# Reading a minibinder's interface with a PPOX class F420-dependent oxidoreductase

Target, a PPOX class F420-dependent oxidoreductase: MESIPEAFRDLFERETFANFATLMPGGTPQVTPVWIDRDDEGHLLVNTARGRRKTKNVERDPKVGVCVMDPDDPYRYVSVRGEVVEVTEDGAVEHIDELARRYMDVEEYPNHGEEAGPRVIVRIRPDRVVTSGE

Starting minibinder, 67 residues: GLENMTPEEQLAKLKEAAEIAKVLDKTGEDEEKGDEAIAIINELAAIMFKTPQGRKNFNEVQAKYLL

Here is the predicted structure of the unmutated complex.
């Protein structure tokens, strides 16, 4: 498990732009935008819902990638290759509310109930971390 | 280009692209249209994040369509 360098941890603590890569059946990557977070142990967290293609992909094959770009400097980014170690409903509703406070400055996520399945946290172990910029 | 659009035109373009991407995320089919939609979203992120209102608008669309 590699850690996010201290100089780049702000990209996981404020509103940023992240892309999440997962593997389709047959091994072709799918890349979609997500909100990104970190836990106290250094795992990356993605909040999504059961039934989404990205969720099905990681439940079959846990190999993933994340690229988090600084919106103020697109040459500053963190690229992570990792593996999903947990997909859990536990705390997922509270987690998307926390992300909505960060990304939207609102008390709770405004679109609860619009998902076809329950909210989940996808917990990702970073296996390789590559940084660009300062 | 997208940076030459008004903020209202940029928001409308973002909503259009995000709705397409949401549909393709659910199916997971590799479509040229889905790839184009994601590229538009990423380009608009770089433009809209330059101002507080643009960031707010982008995050609202992402919350509704992309998570």
């Amino acid at each position: 498990m590699e850690s996010i360098p201290e100089a780049f941890r702000d990209l996981f603590e404020r509103e940023t732009f992240a892309n999440f890569a997962t593997l389709m059946p047959g091994g072709t990557p799918q890349v979609t935008p997500v909100w990104i977070d970190r836990d106290d142990e250094g795992h990356l967290l993605v909040n999504t819902a059961r039934g989404r293609r990205k969720t099905k992909n990681v439940e079959r094959d846990p190999k993933v990638g994340v690229c988090v770009m600084d919106p103020d400097d697109p040459y500053r980014y963190v690229s992570v290759r990792g593996e999903v170690v947990e997909v859990t409903e536990d705390g997922a509703v509270e987690h998307i509310d926390e992300l909505a406070r960060r990304y939207m400055d609102v008390e709770e996520y405004p679109n609860h109930g619009e998902e076809a399945g329950p909210r989940v946290i996808v917990r990702i172990r970073p296996d390789r971390v590559v940084t660009s910029g300062e | 280009g997208l940076e030459n659009m008004t903020p209202e035109e940029q928001l409308a373009k973002l909503k259009e692209a995000a709705e397409i991407a949401k549909v393709l995320d659910k199916t997971g089919e590799d479509e040229e249209k889905g790839d184009e939609a994601i590229a538009i979203i990423n380009e608009l992120a770089a433009i809209m994040f330059k101002t507080p209102q643009g960031r707010k608008n982008f995050n609202e669309v992402q919350a509704k369509y992309l998570l």

The site centres on target strands carrying Phe17, Pro33, Val34 and Trp35, with Tyr103 and Met104 on a nearby helix. This largely nonpolar surface has an acidic edge at Glu15 and Asp72, and a basic edge at Arg52, Arg53 and Lys54. The binder's first helix meets the basic edge, its second covers target Phe17, and its third runs past target Trp35.

All structures and binding outcomes here are computed rather than measured. Each design adds edits to the running best, initially the starting sequence.

## The third helix and target Trp35

With A63I, the design is predicted to bind more weakly. Binder Ala63 nestles against target Trp35 and Met104, while its backbone hydrogen-bonds to target Tyr109. The variant has no reliable pose, so the reason is an inference: branched isoleucine probably crowds a space suited to a methyl group.

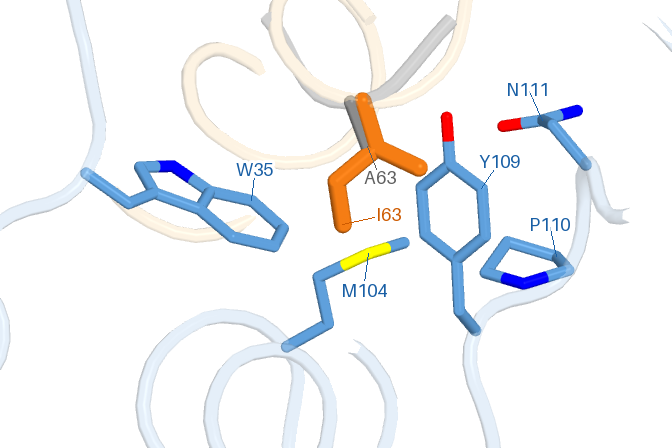
A63I is overlaid on the earlier pose, with the old side chain gray, the new one orange and target residues, including Trp35, Met104 and Tyr109, blue. Each close-up shows one of several predicted models, with close polar atoms joined by dashes; the text goes by what most predictions agree on, which may be fewer bonds.

R55L+A63T also reduces predicted binding. Binder Arg55, early in the third helix, rests against target Glu15 and forms a salt bridge with target Asp72. Leucine cannot supply that charge, and threonine adds a branch at position 63. The model cannot place this design with confidence, and either edit could be responsible.

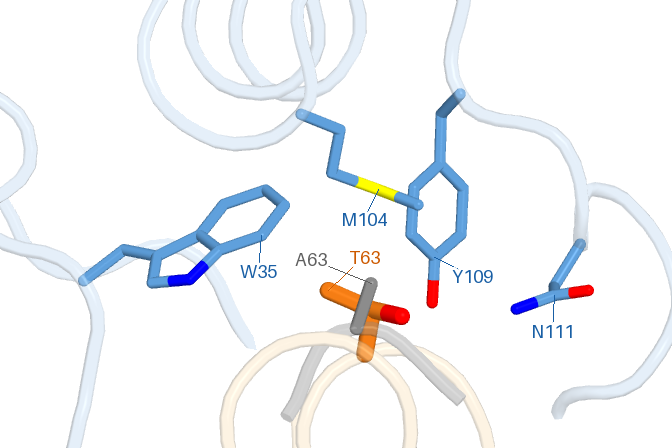
A63T is shown beside target Trp35, Met104 and Tyr109.

L67Y makes the design less likely to bind, by the model. The binder's terminal Leu67 lies against target Val34 and Trp35, and its backbone hydrogen-bonds to target Arg52 and Arg119. No dependable pose emerges for tyrosine, whose longer, rigid, polar-tipped side chain may fit this spot poorly.

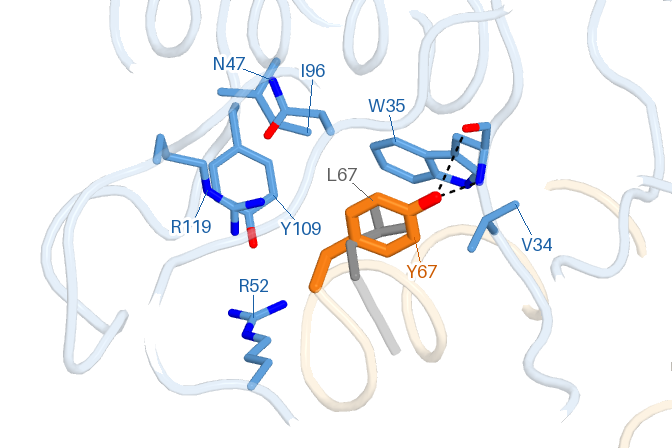
L67Y appears among target Val34, Trp35, Arg52 and Arg119.

R55K+E60V+A63W is expected to reduce affinity greatly. On the binder, lysine keeps the charge that Arg55 offers target Asp72 but changes its geometry, while valine shortens the side chain with which Glu60 reaches target Met104. Tryptophan in alanine's small space is a natural suspect, though the pose is unresolved and the edits cannot be separated.

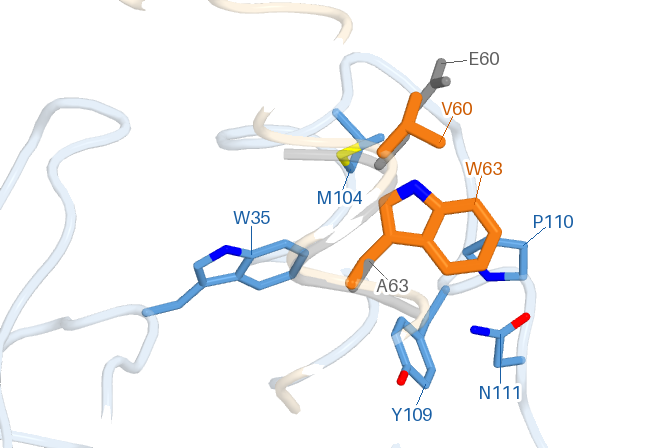
A63W and E60V are drawn with target Trp35, Met104 and Tyr109.

## Around target Pro33 and the edges of the site

For I38M+E60Y+L66Y, predicted binding is reduced. In the running best, second-helix Ile38 only grazes target Val31 and Pro33, while third-helix Glu60 and Leu66 meet target Met104 and Pro33, respectively. The new aromatic rings might be hard to accommodate, but there is no trustworthy pose to show it.

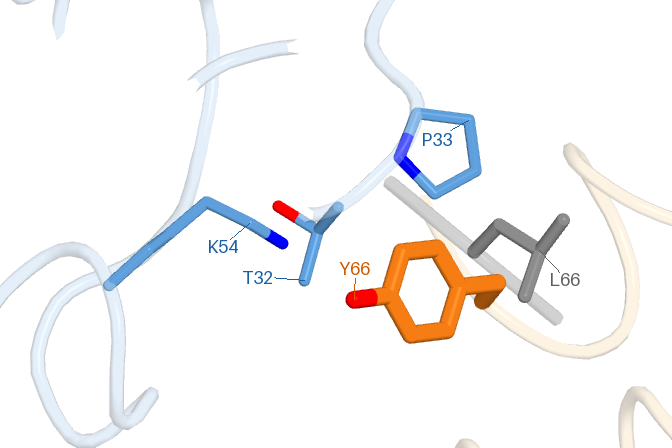
L66Y is shown near target Thr32, Pro33 and Lys54.

D25V+I38K+R55P is predicted to bind much more weakly. Binder Asp25, in the first helix, forms a salt bridge with target Lys54 and a backbone-to-backbone hydrogen bond with target Arg53. Valine removes its charge, lysine brings a charge near nonpolar target Val31 and Pro33, and proline gives up the bridge to target Asp72 and may distort the third helix. Any of these could contribute, and the variant's placement is uncertain.

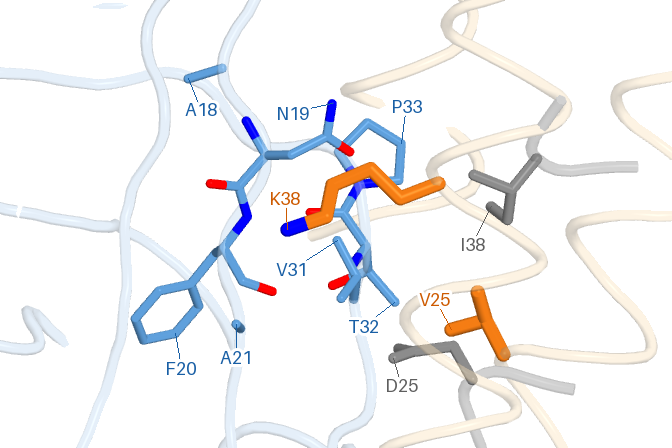
D25V and I38K are overlaid on the earlier pose, with target Asn19, Val31 and Pro33 among the residues drawn.

The model finds T27Y+A63F far less likely to bind. Binder Thr27 makes only glancing contact with target Arg53, whereas binder Ala63 sits directly on target Trp35 and Met104. Crowding by phenylalanine would agree with the A63I result, but no firm pose is available and the tyrosine may also matter.

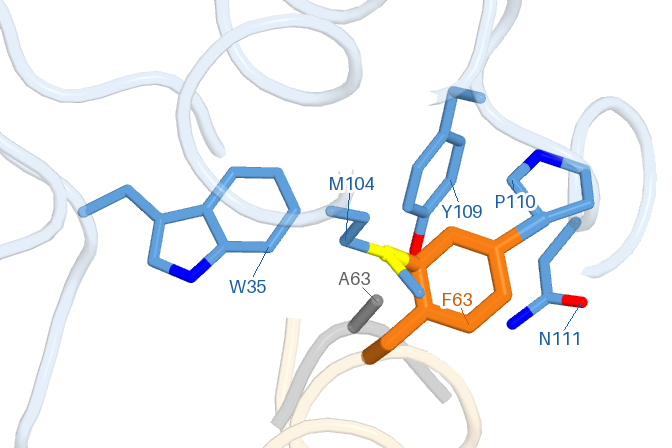
A63F appears beside target Trp35, Met104 and Tyr109.

F49S+E60W+L66M leaves predicted binding about unchanged. Binder Ser49, in the second helix, touches target Phe17 where phenylalanine touches Pro71. Binder Trp60 keeps the contact with target Met104, and binder Met66 stays on target Pro33 while adding a hydrogen bond from its backbone to target Lys54. Elsewhere, the second helix gains contacts with target Gln30 and Val31, but binder Asp25 loses its salt bridge and binder Leu67 leaves target Val34. Gains and losses may cancel, and the edits are not kept.

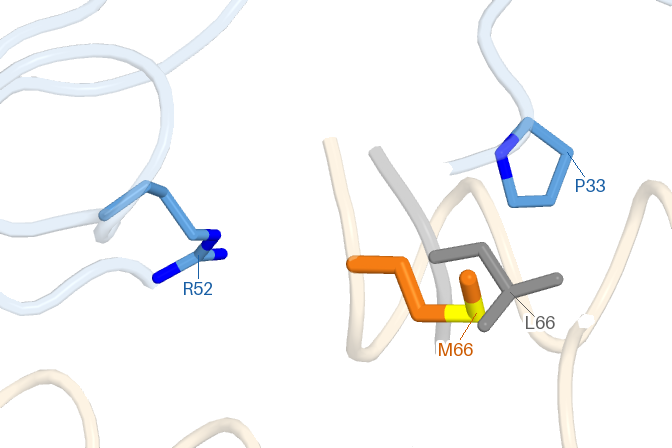
L66M is drawn with target Pro33 and Arg52.

## Target Phe17 and the acidic edge

N42M+R55Y is expected to reduce affinity. Binder Asn42 lies on target Phe17, a reasonable neighbour for methionine. Tyrosine at binder position 55, however, cannot reproduce arginine's salt bridge with target Asp72. That loss is a plausible cause, though the new contacts cannot be read reliably.

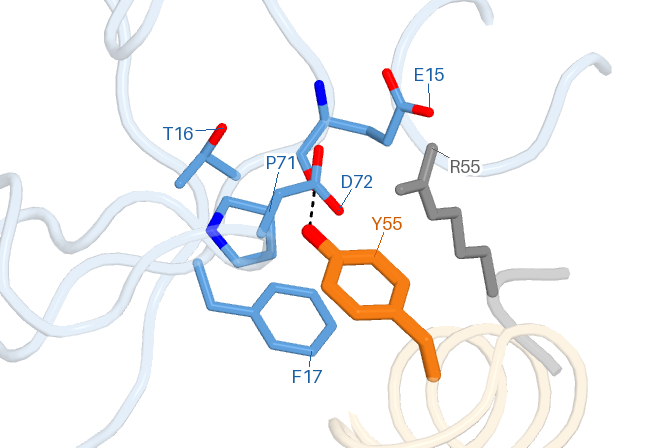
R55Y is shown with target Glu15, Phe17, Pro71 and Asp72.

Predicted binding is also reduced by F49H+E60F+K64H. Histidine puts a smaller, more polar ring where binder Phe49 meets target Pro71. The other edits alter the binder's contact with target Met104 and its faint touch on target Asn111. Since serine at 49 and tryptophan at 60 are tolerated in another combination, neither polarity nor bulk is a sufficient explanation, and the uncertain pose adds no clue.

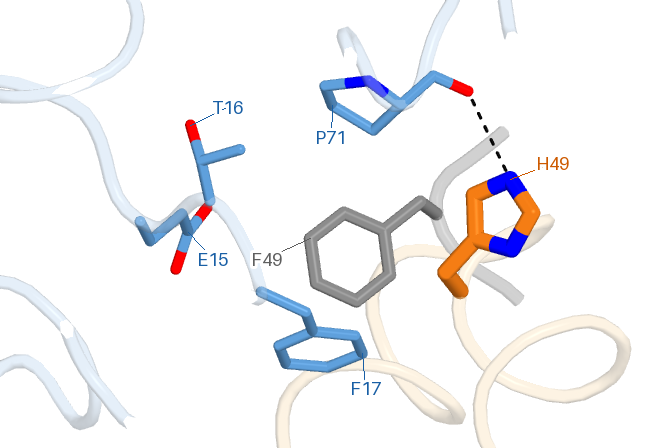
F49H appears near target Thr16, Phe17 and Pro71.

## The basic edge and the neighbouring strand

With K26V, the design is predicted to bind much more tightly. Binder Lys26, in the first helix, holds a positive charge close to target Arg52. Neutral valine only brushes target Lys56, so relief of repulsion is a likelier explanation than new packing.

The surroundings shift too. Binder Asp25 loses its bridge to target Lys54 and rearranges its hydrogen bond to the target Arg53 backbone. Target Arg52 loses its bond to the backbone of binder Leu67 and now lies against another positive residue, binder Lys22. The K26V design becomes the running best.

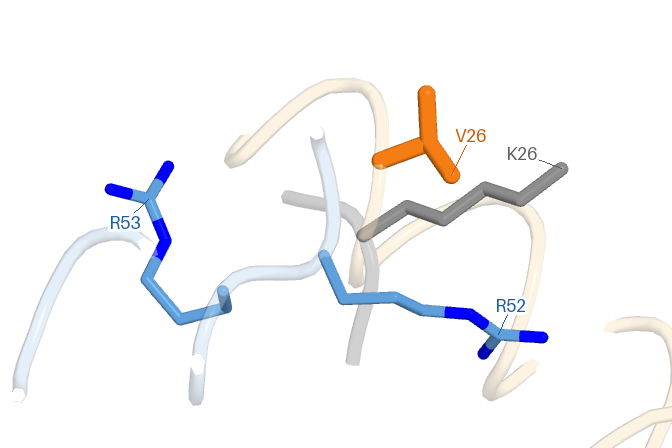
K26V is shown beside target Arg52 and Arg53.

Adding Q62I+A63L sharply reduces predicted binding. In the running best, binder Gln62 rests on target Pro33 and hydrogen-bonds to its backbone and to target Trp35. Isoleucine's side chain can make neither bond, and leucine again enlarges position 63. Lost polar contacts and crowding are both plausible, but the model settles on no clear arrangement.

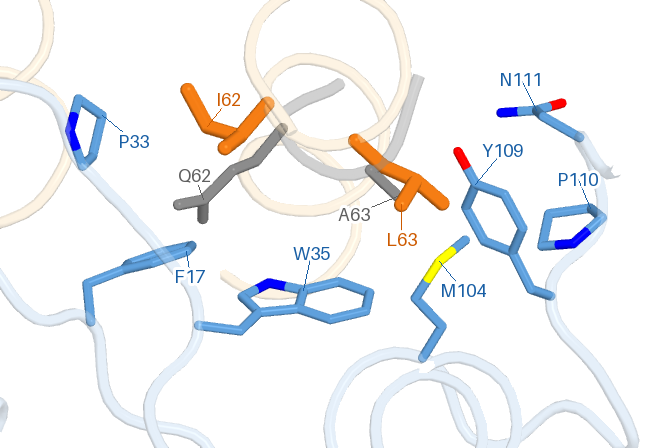
A63L and Q62I are drawn with target Pro33, Trp35 and Met104.

K22Y+Q62E is predicted to bind about as tightly as the running best. Binder Lys22 has mixed surroundings, lying against target Arg52 while forming a salt bridge with target Glu115. Tyrosine touches both without the charge and hydrogen-bonds to the glutamate. Binder Glu62 retains a hydrogen bond to target Trp35 and bonds to the backbone of target Val34 in place of Pro33. New contacts elsewhere, including a bridge from binder Asp25 to target Arg52, come with the loss of binder Leu67's bond to target Arg119. The pair is not carried forward.

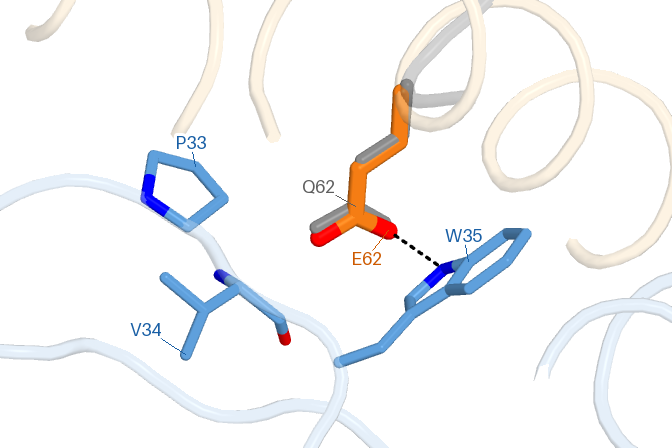
Q62E appears alongside target Pro33, Val34 and Trp35.

L67F makes the design far less likely to bind, by the model. Binder Leu67 sits on target Val34 and Trp35, its backbone now bonded to target Thr48 and Arg119. Phenylalanine loses these interactions and merely skims target Thr48, Arg52 and Lys54, while binder Glu60 comes off target Met104. Together with L67Y, this suggests that an aromatic ring cannot seat the terminus as leucine does.

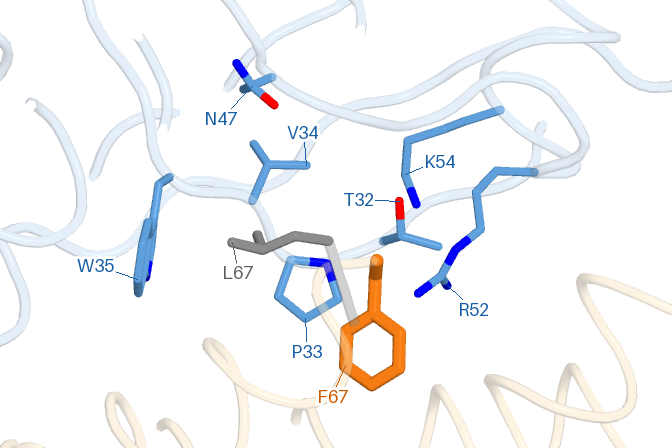
L67F is shown among target Val34, Trp35, Arg52 and Lys54.

Predicted binding improves with K22Y+L24T. Binder Tyr22 gives up lysine's bridge to target Glu115 but lies against target Arg52 without repelling it, and aromatic rings often pair well with arginine. Binder position 24 has no lasting target contact as leucine or threonine, and binder Leu67 again loses its bond to target Arg119. Because K22Y brings no net gain alongside Q62E, tyrosine alone cannot take the credit: L24T may help indirectly, or Q62E may mask a benefit. K22Y and L24T both join the running best.

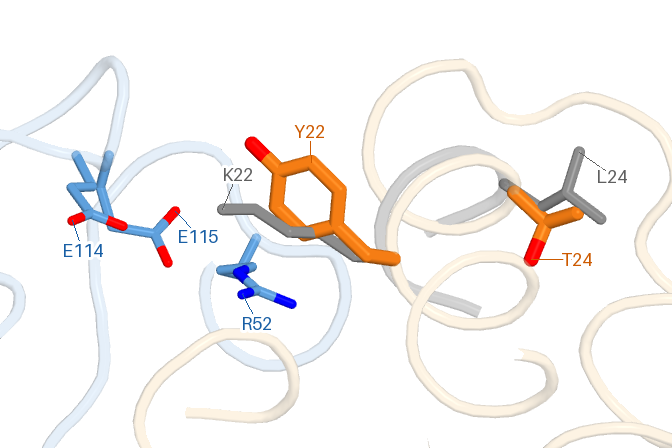
K22Y and L24T are drawn with target Arg52, Glu114 and Glu115.

## The second helix across the target's strands

I38M+N42F+F49Y is expected to enhance affinity. Binder Met38 settles onto target Pro33, which isoleucine hardly reaches. Binder Phe42 trades asparagine's hydrogen bond with target Asn19 for packing across target Phe17, Val31, Thr32 and Pro33. Binder Tyr49 keeps the contacts with target Phe17 and Pro71 and extends to Thr16. Elsewhere, binder Asp25 gains a hydrogen bond to target Gln30 and a salt bridge to target Arg52, while binder Lys64 loses a bridge to target Glu114.

Fuller coverage of the nonpolar strands is a reasonable explanation, but the credit belongs to the group, especially as I38M also occurs in a design predicted to bind more weakly. All three edits are kept.

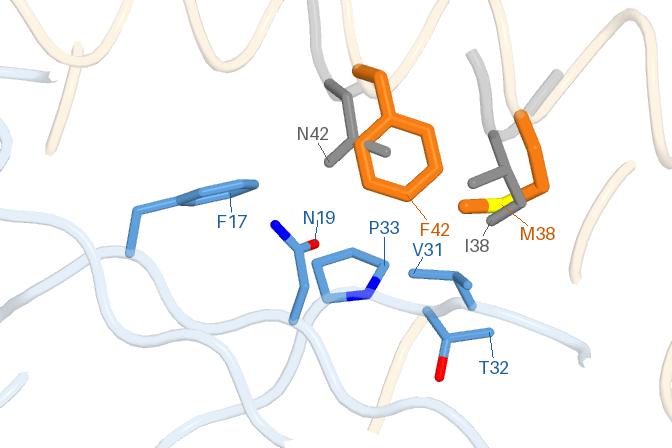
N42F and I38M appear with target Phe17, Asn19, Val31, Thr32 and Pro33.

## The whole interface

The best design overall carries K22Y+L24T+K26V+I38M+N42F+F49Y. It has a confidently modelled interface and is predicted to bind much more tightly than the start.

Its sequence: GLENMTPEEQLAKLKEAAEIAYVTDVTGEDEEKGDEAMAIIFELAAIMYKTPQGRKNFNEVQAKYLL

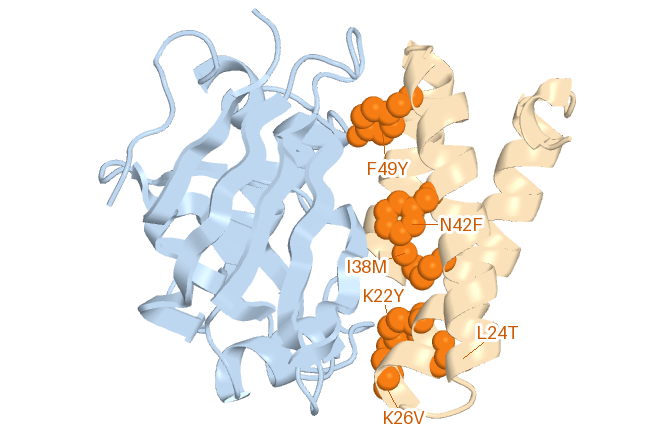
The whole complex shows the target in pale blue and the binder in pale orange, with side chains that differ from the start as orange spheres.

At the target's basic edge, the predictions favor removing positive charge from the binder's first helix. Valine at 26 has the clearest support, since that edit is tested alone. Tyrosine at 22 and aspartate at 25 offer target Arg52 a ring and an opposite charge. Over target Phe17 and Pro33, the predictions favor large nonpolar or aromatic side chains, with binder Met38, Phe42 and Tyr49 supported as a set.

Around target Trp35, they favor a precise fit from the binder: a hydrogen-bonding side chain such as glutamine at 62, small alanine at 63 and leucine at 67. Binder Arg55 appears worth keeping opposite target Asp72, although it is only ever replaced alongside other edits. Binder Phe58 on target Phe17 and binder Asn59 at target Glu15 and Tyr103 also form part of the interface but remain untested. The main things to avoid, by the model, are lysine at 26, anything larger than alanine at 63 and an aromatic ring at 67.